# Mutating a nanobody against a DUF1653 domain

The target is a DUF1653 domain-containing protein from Rhodoferax.

Target sequence: MPPIPLNPDQCKPGVQLRHYKGGLYTVVGTCLIEATLELGVLYKPLQGDKQDTVWMRPLADMQEMVSTENGTVPRFVVIAEAE

Starting nanobody: QVQLQESGGGTVQPGGSLKLSCSAAPEVDLSRRNSGWFRQAPGQEREFVAGIITLIRSLYYADSVKGRFTISRDNAMNAVYLQMNSVKAEDTAVYYCAAIPLSGKLRLPGGIDYWGQGTQVTVSS

Structure prediction before any mutation:
Amino acid sequence: MPPIPLNPDQCKPGVQLRHYKGGLYTVVGTCLIEATLELGVLYKPLQGDKQDTVWMRPLADMQEMVSTENGTVPRFVVIAEAE
Amino acid sequence: QVQLQESGGGTVQPGGSLKLSCSAAPEVDLSRRNSGWFRQAPGQEREFVAGIITLIRSLYYADSVKGRFTISRDNAMNAVYLQMNSVKAEDTAVYYCAAIPLSGKLRLPGGIDYWGQGTQVTVSS
């Protein structure tokens, strides 16, 4: 069963993500990219320290399928939902 | 088959009001999409007027129409509306309804999945 890209409804603070290269992250929130009115997802390393950079990607970029040596997978997948 | 259909265009005097409607076919469920209005005056590029970002329940307007136009949506009717108040001569254009996925780029005309056929609004005395 292929993994499924994250759904717009899953972009809530506290949701945990895995990047296809193995990194673990937590969603901090969402934003709107003013120039395009496109959703951005704010996230940071799950196991980082208090000085961690908060990153942003457009939701569509996070949903993108990427080619790997082990097949085509989503750039990010949800591994734990927020409460 | 028509995916989005605009109506309500016509001639209106400066300072007047007009309400545009856009009905979407069932396969274009506006409750699960972003939607909005664009316009194109003769010799100009199609430009963003107003939009609804469904996931965050927010409305956005071009600076040129803020305070005068109001966008709204009726999910039961699968329709989006544009109330145009205090219209000016520069509002004369063909108005287009637009719809895109929730992850899409609503402000840019090149990023739109569905367009209506357009409805003419003419502001003249």

Every structure here, and every gain, loss or lack of change, is estimated by computation rather than measured.

## CDR3 at the target loop, and CDR1

Round 1 tests p.Arg107Thr in the nanobody's CDR3 (numbering is sequential along each chain). Arg107 hydrogen-bonds to the backbone of target Glu34, pairs backbone to backbone with Thr36, and lies against Thr36 and Leu37. The mutant is predicted to bind worse than the starting design, our baseline. It has no reliable pose, but threonine is probably too short to replace arginine's reach.

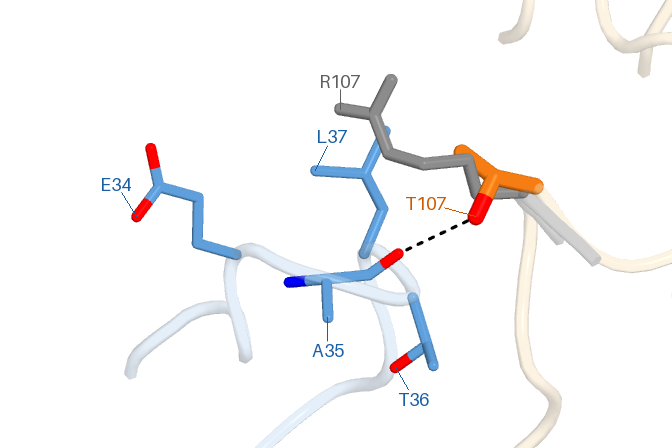
The p.Arg107Thr site beside target Glu34 to Leu37, with the old side chain gray, the new one orange and target residues blue. These views use one predicted model apiece and draw its polar contacts as dashes; the text follows the consensus of the predictions, so the two can differ.

Round 2 makes p.Leu30Phe in CDR1, where the leucine has no lasting contact with the target. Predicted affinity is essentially unchanged, and the baseline stays. Phenylalanine makes no lasting contact either.

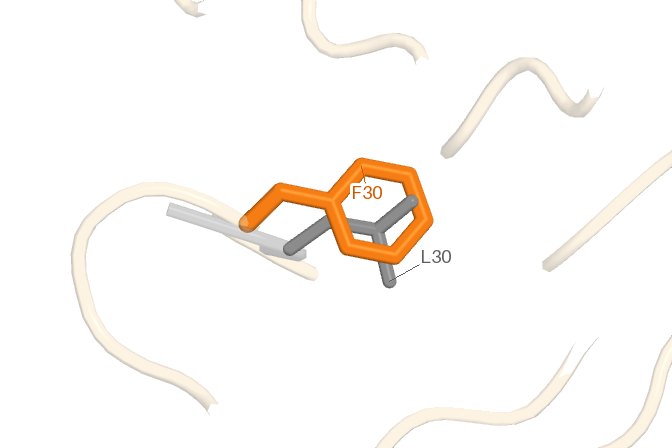
The p.Leu30Phe site, with no target residue close enough to draw.

## CDR2 and CDR3 around target Pro8 and Leu39

Round 3 combines p.Leu55Val, p.Lys105Gln and p.Arg107His. Leu55 in CDR2 rests on target Pro8 and Leu39, Lys105 lies against target Thr36 and Glu38, and Arg107 holds the target loop as described. The calculation disfavors the set and cannot place it with confidence. Shorter side chains and less positive charge near acidic target residues could both matter, but no single mutation can be blamed.

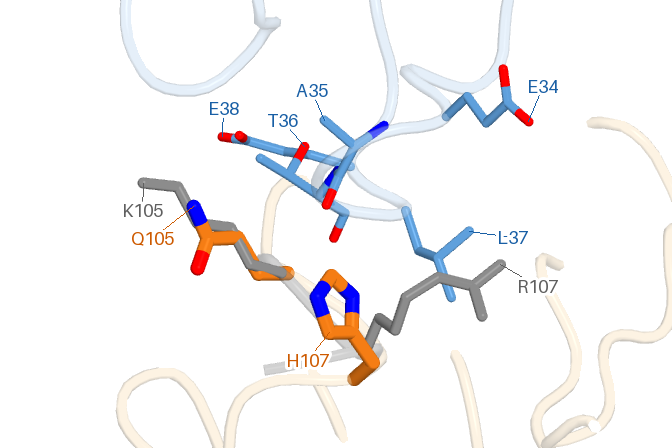
The p.Arg107His and p.Lys105Gln sites beside target Glu34 to Glu38.

Round 4 brings together p.Leu55Met, p.Ile56Pro and p.Leu59Thr, all in CDR2. Leu55 touches target Pro8 and Leu39, Ile56 only grazes target Thr30, Leu32 and Leu39, and the nanobody's Leu59 has no persistent contact. This variant is predicted to bind better, and all three mutations enter the baseline.

Met55 keeps target Pro8 and trades Leu39 for Asp9, while Pro56 and Thr59 make no stable contact. Flexible methionine may fit more easily, or proline may steady the loop, but the contacts do not settle which mutation matters.

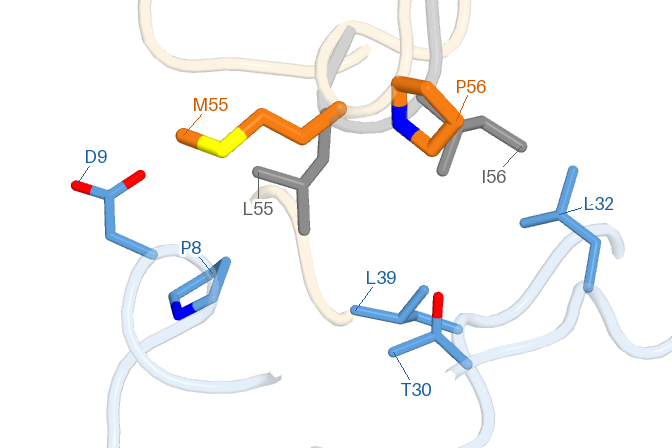
The p.Leu55Met and p.Ile56Pro sites with target Pro8, Asp9, Thr30, Leu32 and Leu39.

Round 5 tries p.Leu102Tyr, at a CDR3 leucine that sits against Pro8 in a target helix. Predicted affinity decreases. No dependable pose emerges, though a compact aliphatic group plausibly suits the proline ring better than a longer, rigid phenol does here.

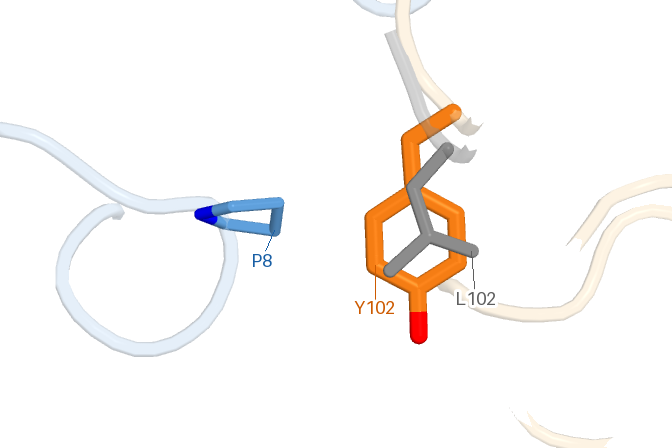
The p.Leu102Tyr site next to target Pro8.

## The CDR3 stretch from Ser103 to Leu108, with CDR2 neighbors

Round 6 is p.Arg107Phe. In the current baseline, Arg107 makes its hydrogen bonds to target Glu34 and Thr36 and leans on Ala35, Thr36 and Leu37. The mutation is expected to hurt greatly, and the complex is no longer modelled convincingly. Phenylalanine offers bulk but no side-chain donor or charge, suggesting that packing alone is not enough.

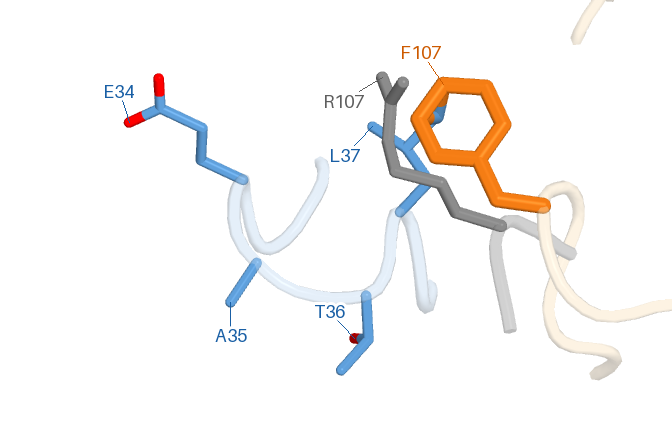
The p.Arg107Phe site with target Glu34, Ala35, Thr36 and Leu37.

Round 7 introduces p.Gly104Tyr, where the glycine just brushes target Leu37 and Glu38. The calculation strongly disfavors it and finds no trustworthy pose. On the baseline's geometry, the ring would lie near the target helix carrying Leu59 and Ala60, so crowding is a likely cause. Glycine may also permit a backbone turn that other residues resist.

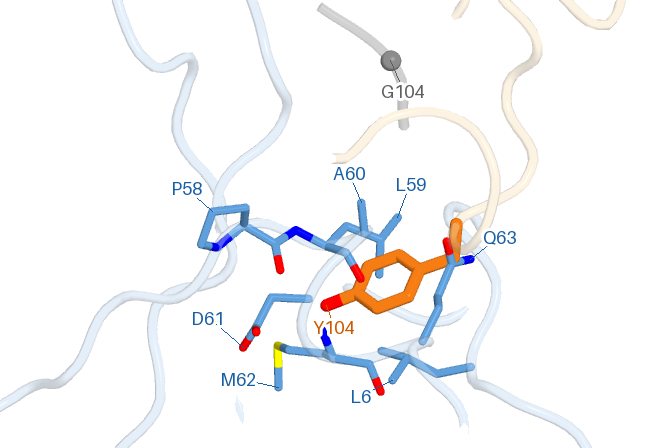
The p.Gly104Tyr variant laid onto the baseline pose, near target Leu6 and Pro58 to Gln63.

Round 8 groups p.Ile53Val, p.Ser58His and p.Leu106Asp. In CDR2, Ile53 rests against target Leu32 and Ser58 only skims it, while Leu106 in CDR3 shares a backbone hydrogen bond with target Thr36. The trio is predicted to bind much worse, with its placement left uncertain. Aspartate near an acidic loop is one suspect and altered packing around Leu32 is another, but this round cannot separate them.

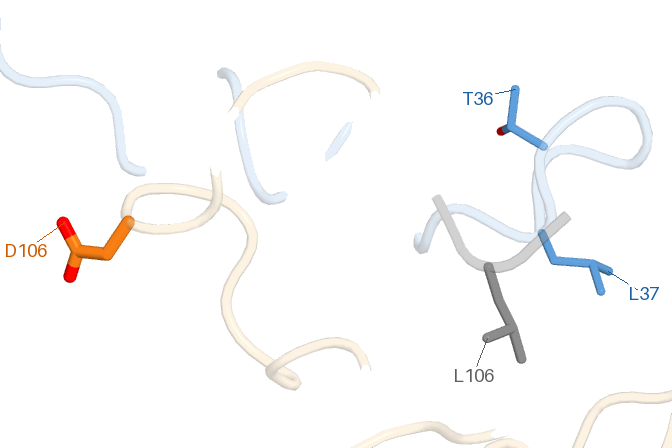
The p.Leu106Asp site, laid onto the baseline pose beside target Thr36 and Leu37.

Round 9 tests p.Gly104Trp, again replacing the glycine that lightly touches target Leu37 and Glu38. Predicted affinity decreases sharply, and no credible pose results. Taken with tyrosine, this suggests that the position cannot take a large ring. Small replacements remain untested.

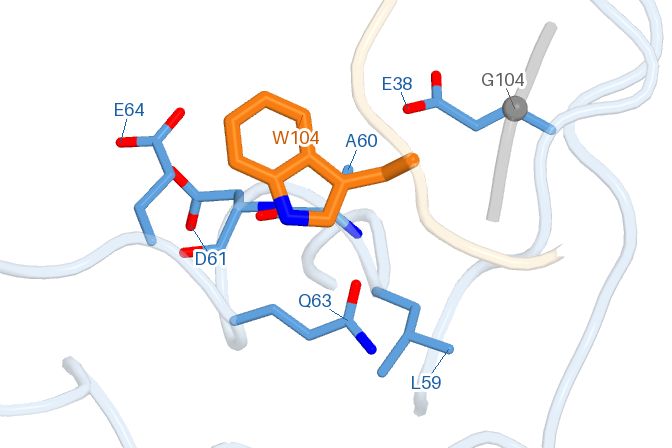
The p.Gly104Trp variant laid onto the baseline pose, near target Glu38, Leu59, Ala60, Asp61, Gln63 and Glu64.

Round 10 makes p.Ser103Lys. The serine nestles against target Leu59 and Ala60. This mutation is heavily disfavored by the calculation. The pose is unresolved, but a long, charged side chain probably fits poorly where a small one meets a nonpolar helix surface.

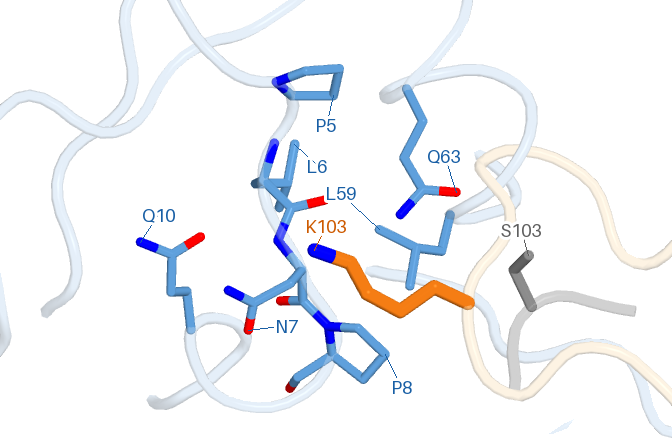
The p.Ser103Lys variant laid onto the baseline pose, near target Pro5 to Pro8, Gln10, Leu59 and Gln63.

Round 11 tries p.Leu108Thr, at a leucine that covers target Thr36. The variant is predicted to bind worse. Thr108 loses that contact, although the nanobody's Leu106 picks up one with target Leu37. The shorter, more polar side chain apparently leaves Thr36 less well covered, and the new contact does not seem to compensate.

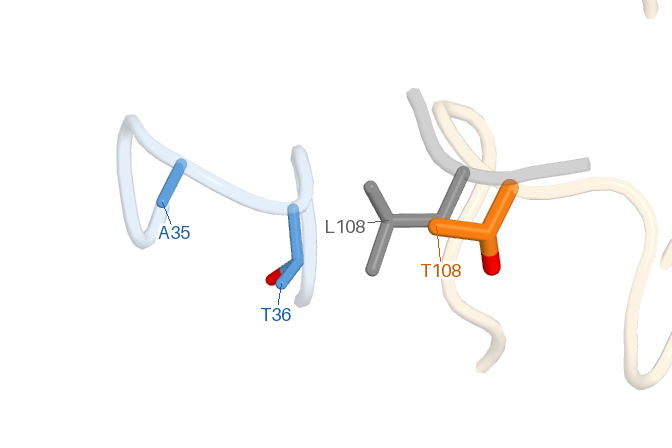
The p.Leu108Thr site with target Ala35 and Thr36.

Round 12 is p.Arg107Tyr, replacing the arginine that bonds to target Glu34 and Thr36 and lies along Ala35 to Leu37. It is expected to hurt badly, and no clear binding mode is found. Tyrosine can donate a hydrogen bond, so just any donor seems insufficient. Arginine's combination of length, flexibility and charge is the likelier requirement.

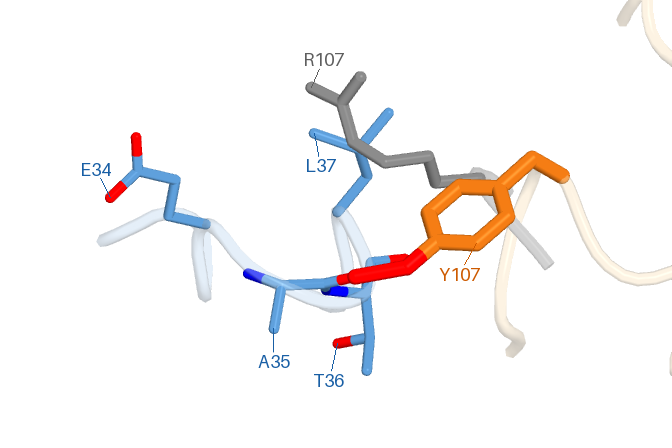
The p.Arg107Tyr site alongside target Glu34 to Leu37.

Round 13 combines p.Leu106Gln, p.Arg107Asn and p.Leu108Asn. All three original residues engage target Thr36, the first two through backbone hydrogen bonds and Leu108 through packing, and Arg107 also contacts Glu34, Ala35 and Leu37. Predicted affinity decreases steeply, and the nanobody cannot be positioned reliably. Backbone bonds could survive such mutations in principle, so the original side chains may help hold the segment in place. Their individual shares are unknown.

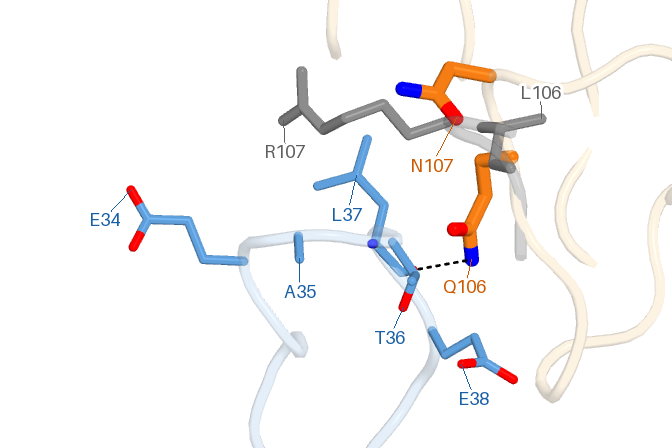
The p.Arg107Asn and p.Leu106Gln sites beside target Glu34 to Glu38.

## CDR2 at the target strand around Cys31

Round 14 tests p.Pro56Tyr. The proline, carried since round 4, has no consistent target contact. Tyrosine is favored by the calculation and joins the baseline.

Tyr56 hydrogen-bonds to the backbone of target Thr30 and Cys31, makes a further hydrogen bond to Thr30, and lies against Cys31, Leu32 and Leu39. Its neighbor Met55 regains target Leu39 and lets go of Asp9. The likely reason for the gain is that this surface offers both nonpolar side chains and available backbone groups, which a ring tipped with a hydroxyl can engage together.

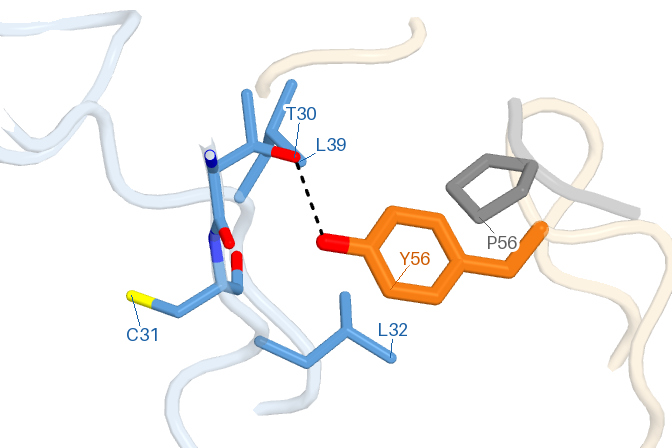
The p.Pro56Tyr site with target Thr30, Cys31, Leu32 and Leu39.

## Flanking positions in CDR3 and CDR1

Round 15 makes p.Pro101Ser, at a CDR3 proline with no sustained target contact. The mutant is predicted to bind better and becomes the baseline. Ser101 makes no sustained contact either, though Met55 now also touches target Thr30. Removing proline's backbone constraint may let the loops settle differently, but the contacts do not really explain the gain.

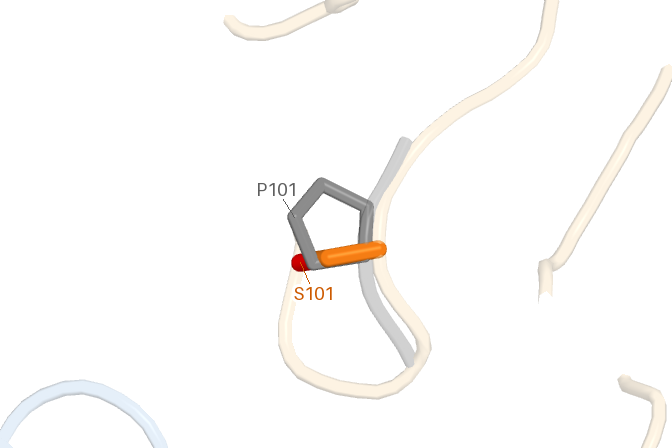
The p.Pro101Ser site, with no target residue near enough to show.

Round 16 repeats p.Leu30Phe on the updated baseline, where Leu30 still has no regular contact with the target. The calculation is about neutral, so leucine stays. Phenylalanine again finds no regular partner, consistent with a position outside the interface.

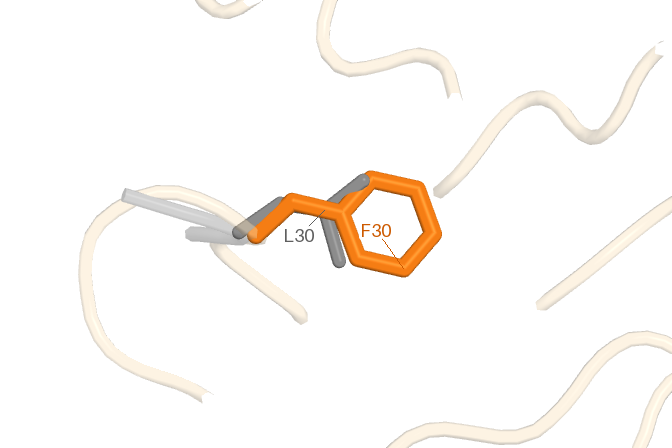
The p.Leu30Phe site, with no target residue within drawing range.

## What the predictions favor for this target

The best design comes from round 15 and differs from the start by p.Leu55Met, p.Ile56Tyr, p.Leu59Thr and p.Pro101Ser. It is predicted to bind far better than the starting nanobody, with moderate confidence in the modelled interface.

Final nanobody: QVQLQESGGGTVQPGGSLKLSCSAAPEVDLSRRNSGWFRQAPGQEREFVAGIITMYRSTYYADSVKGRFTISRDNAMNAVYLQMNSVKAEDTAVYYCAAISLSGKLRLPGGIDYWGQGTQVTVSS

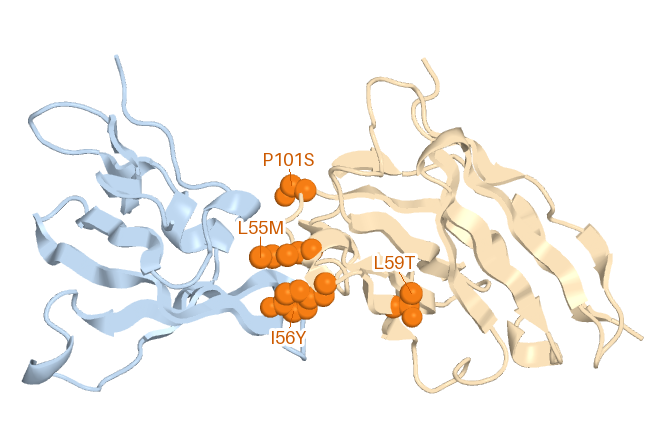
The whole final complex, with the target pale blue, the nanobody pale orange and side chains that differ from the start as orange spheres.

At the target's Glu34 to Glu38 stretch, the predictions favor keeping the nanobody's CDR3 segment intact. That means arginine at 107 to reach the Glu34 backbone, backbone pairing from 106 and 107 to Thr36, and a nonpolar leucine at 108 to cover Thr36. Lys105 and Leu106 change only in combinations, so their side-chain requirements are less certain.

On the patch formed by target Thr30 to Leu32, Leu37 and Leu39, they favor nonpolar packing plus hydrogen bonds to the strand. Tyr56 supplies both, supported by the nanobody's Ile53, Met55, Tyr60 and framework Phe48, whose individual contributions are not isolated.

Near the target helices, they favor compact nanobody residues: leucine at 102 against target Pro8, glycine at 104, and serine at 103, which in the final model touches target Leu59 and Ala60 and hydrogen-bonds to Gln63. Serine is preferred over proline at 101, probably for indirect reasons.

On these predictions, the things to avoid in the nanobody are large rings at 102 and 104, lysine at 103, a short polar residue at 108, and replacing Arg107.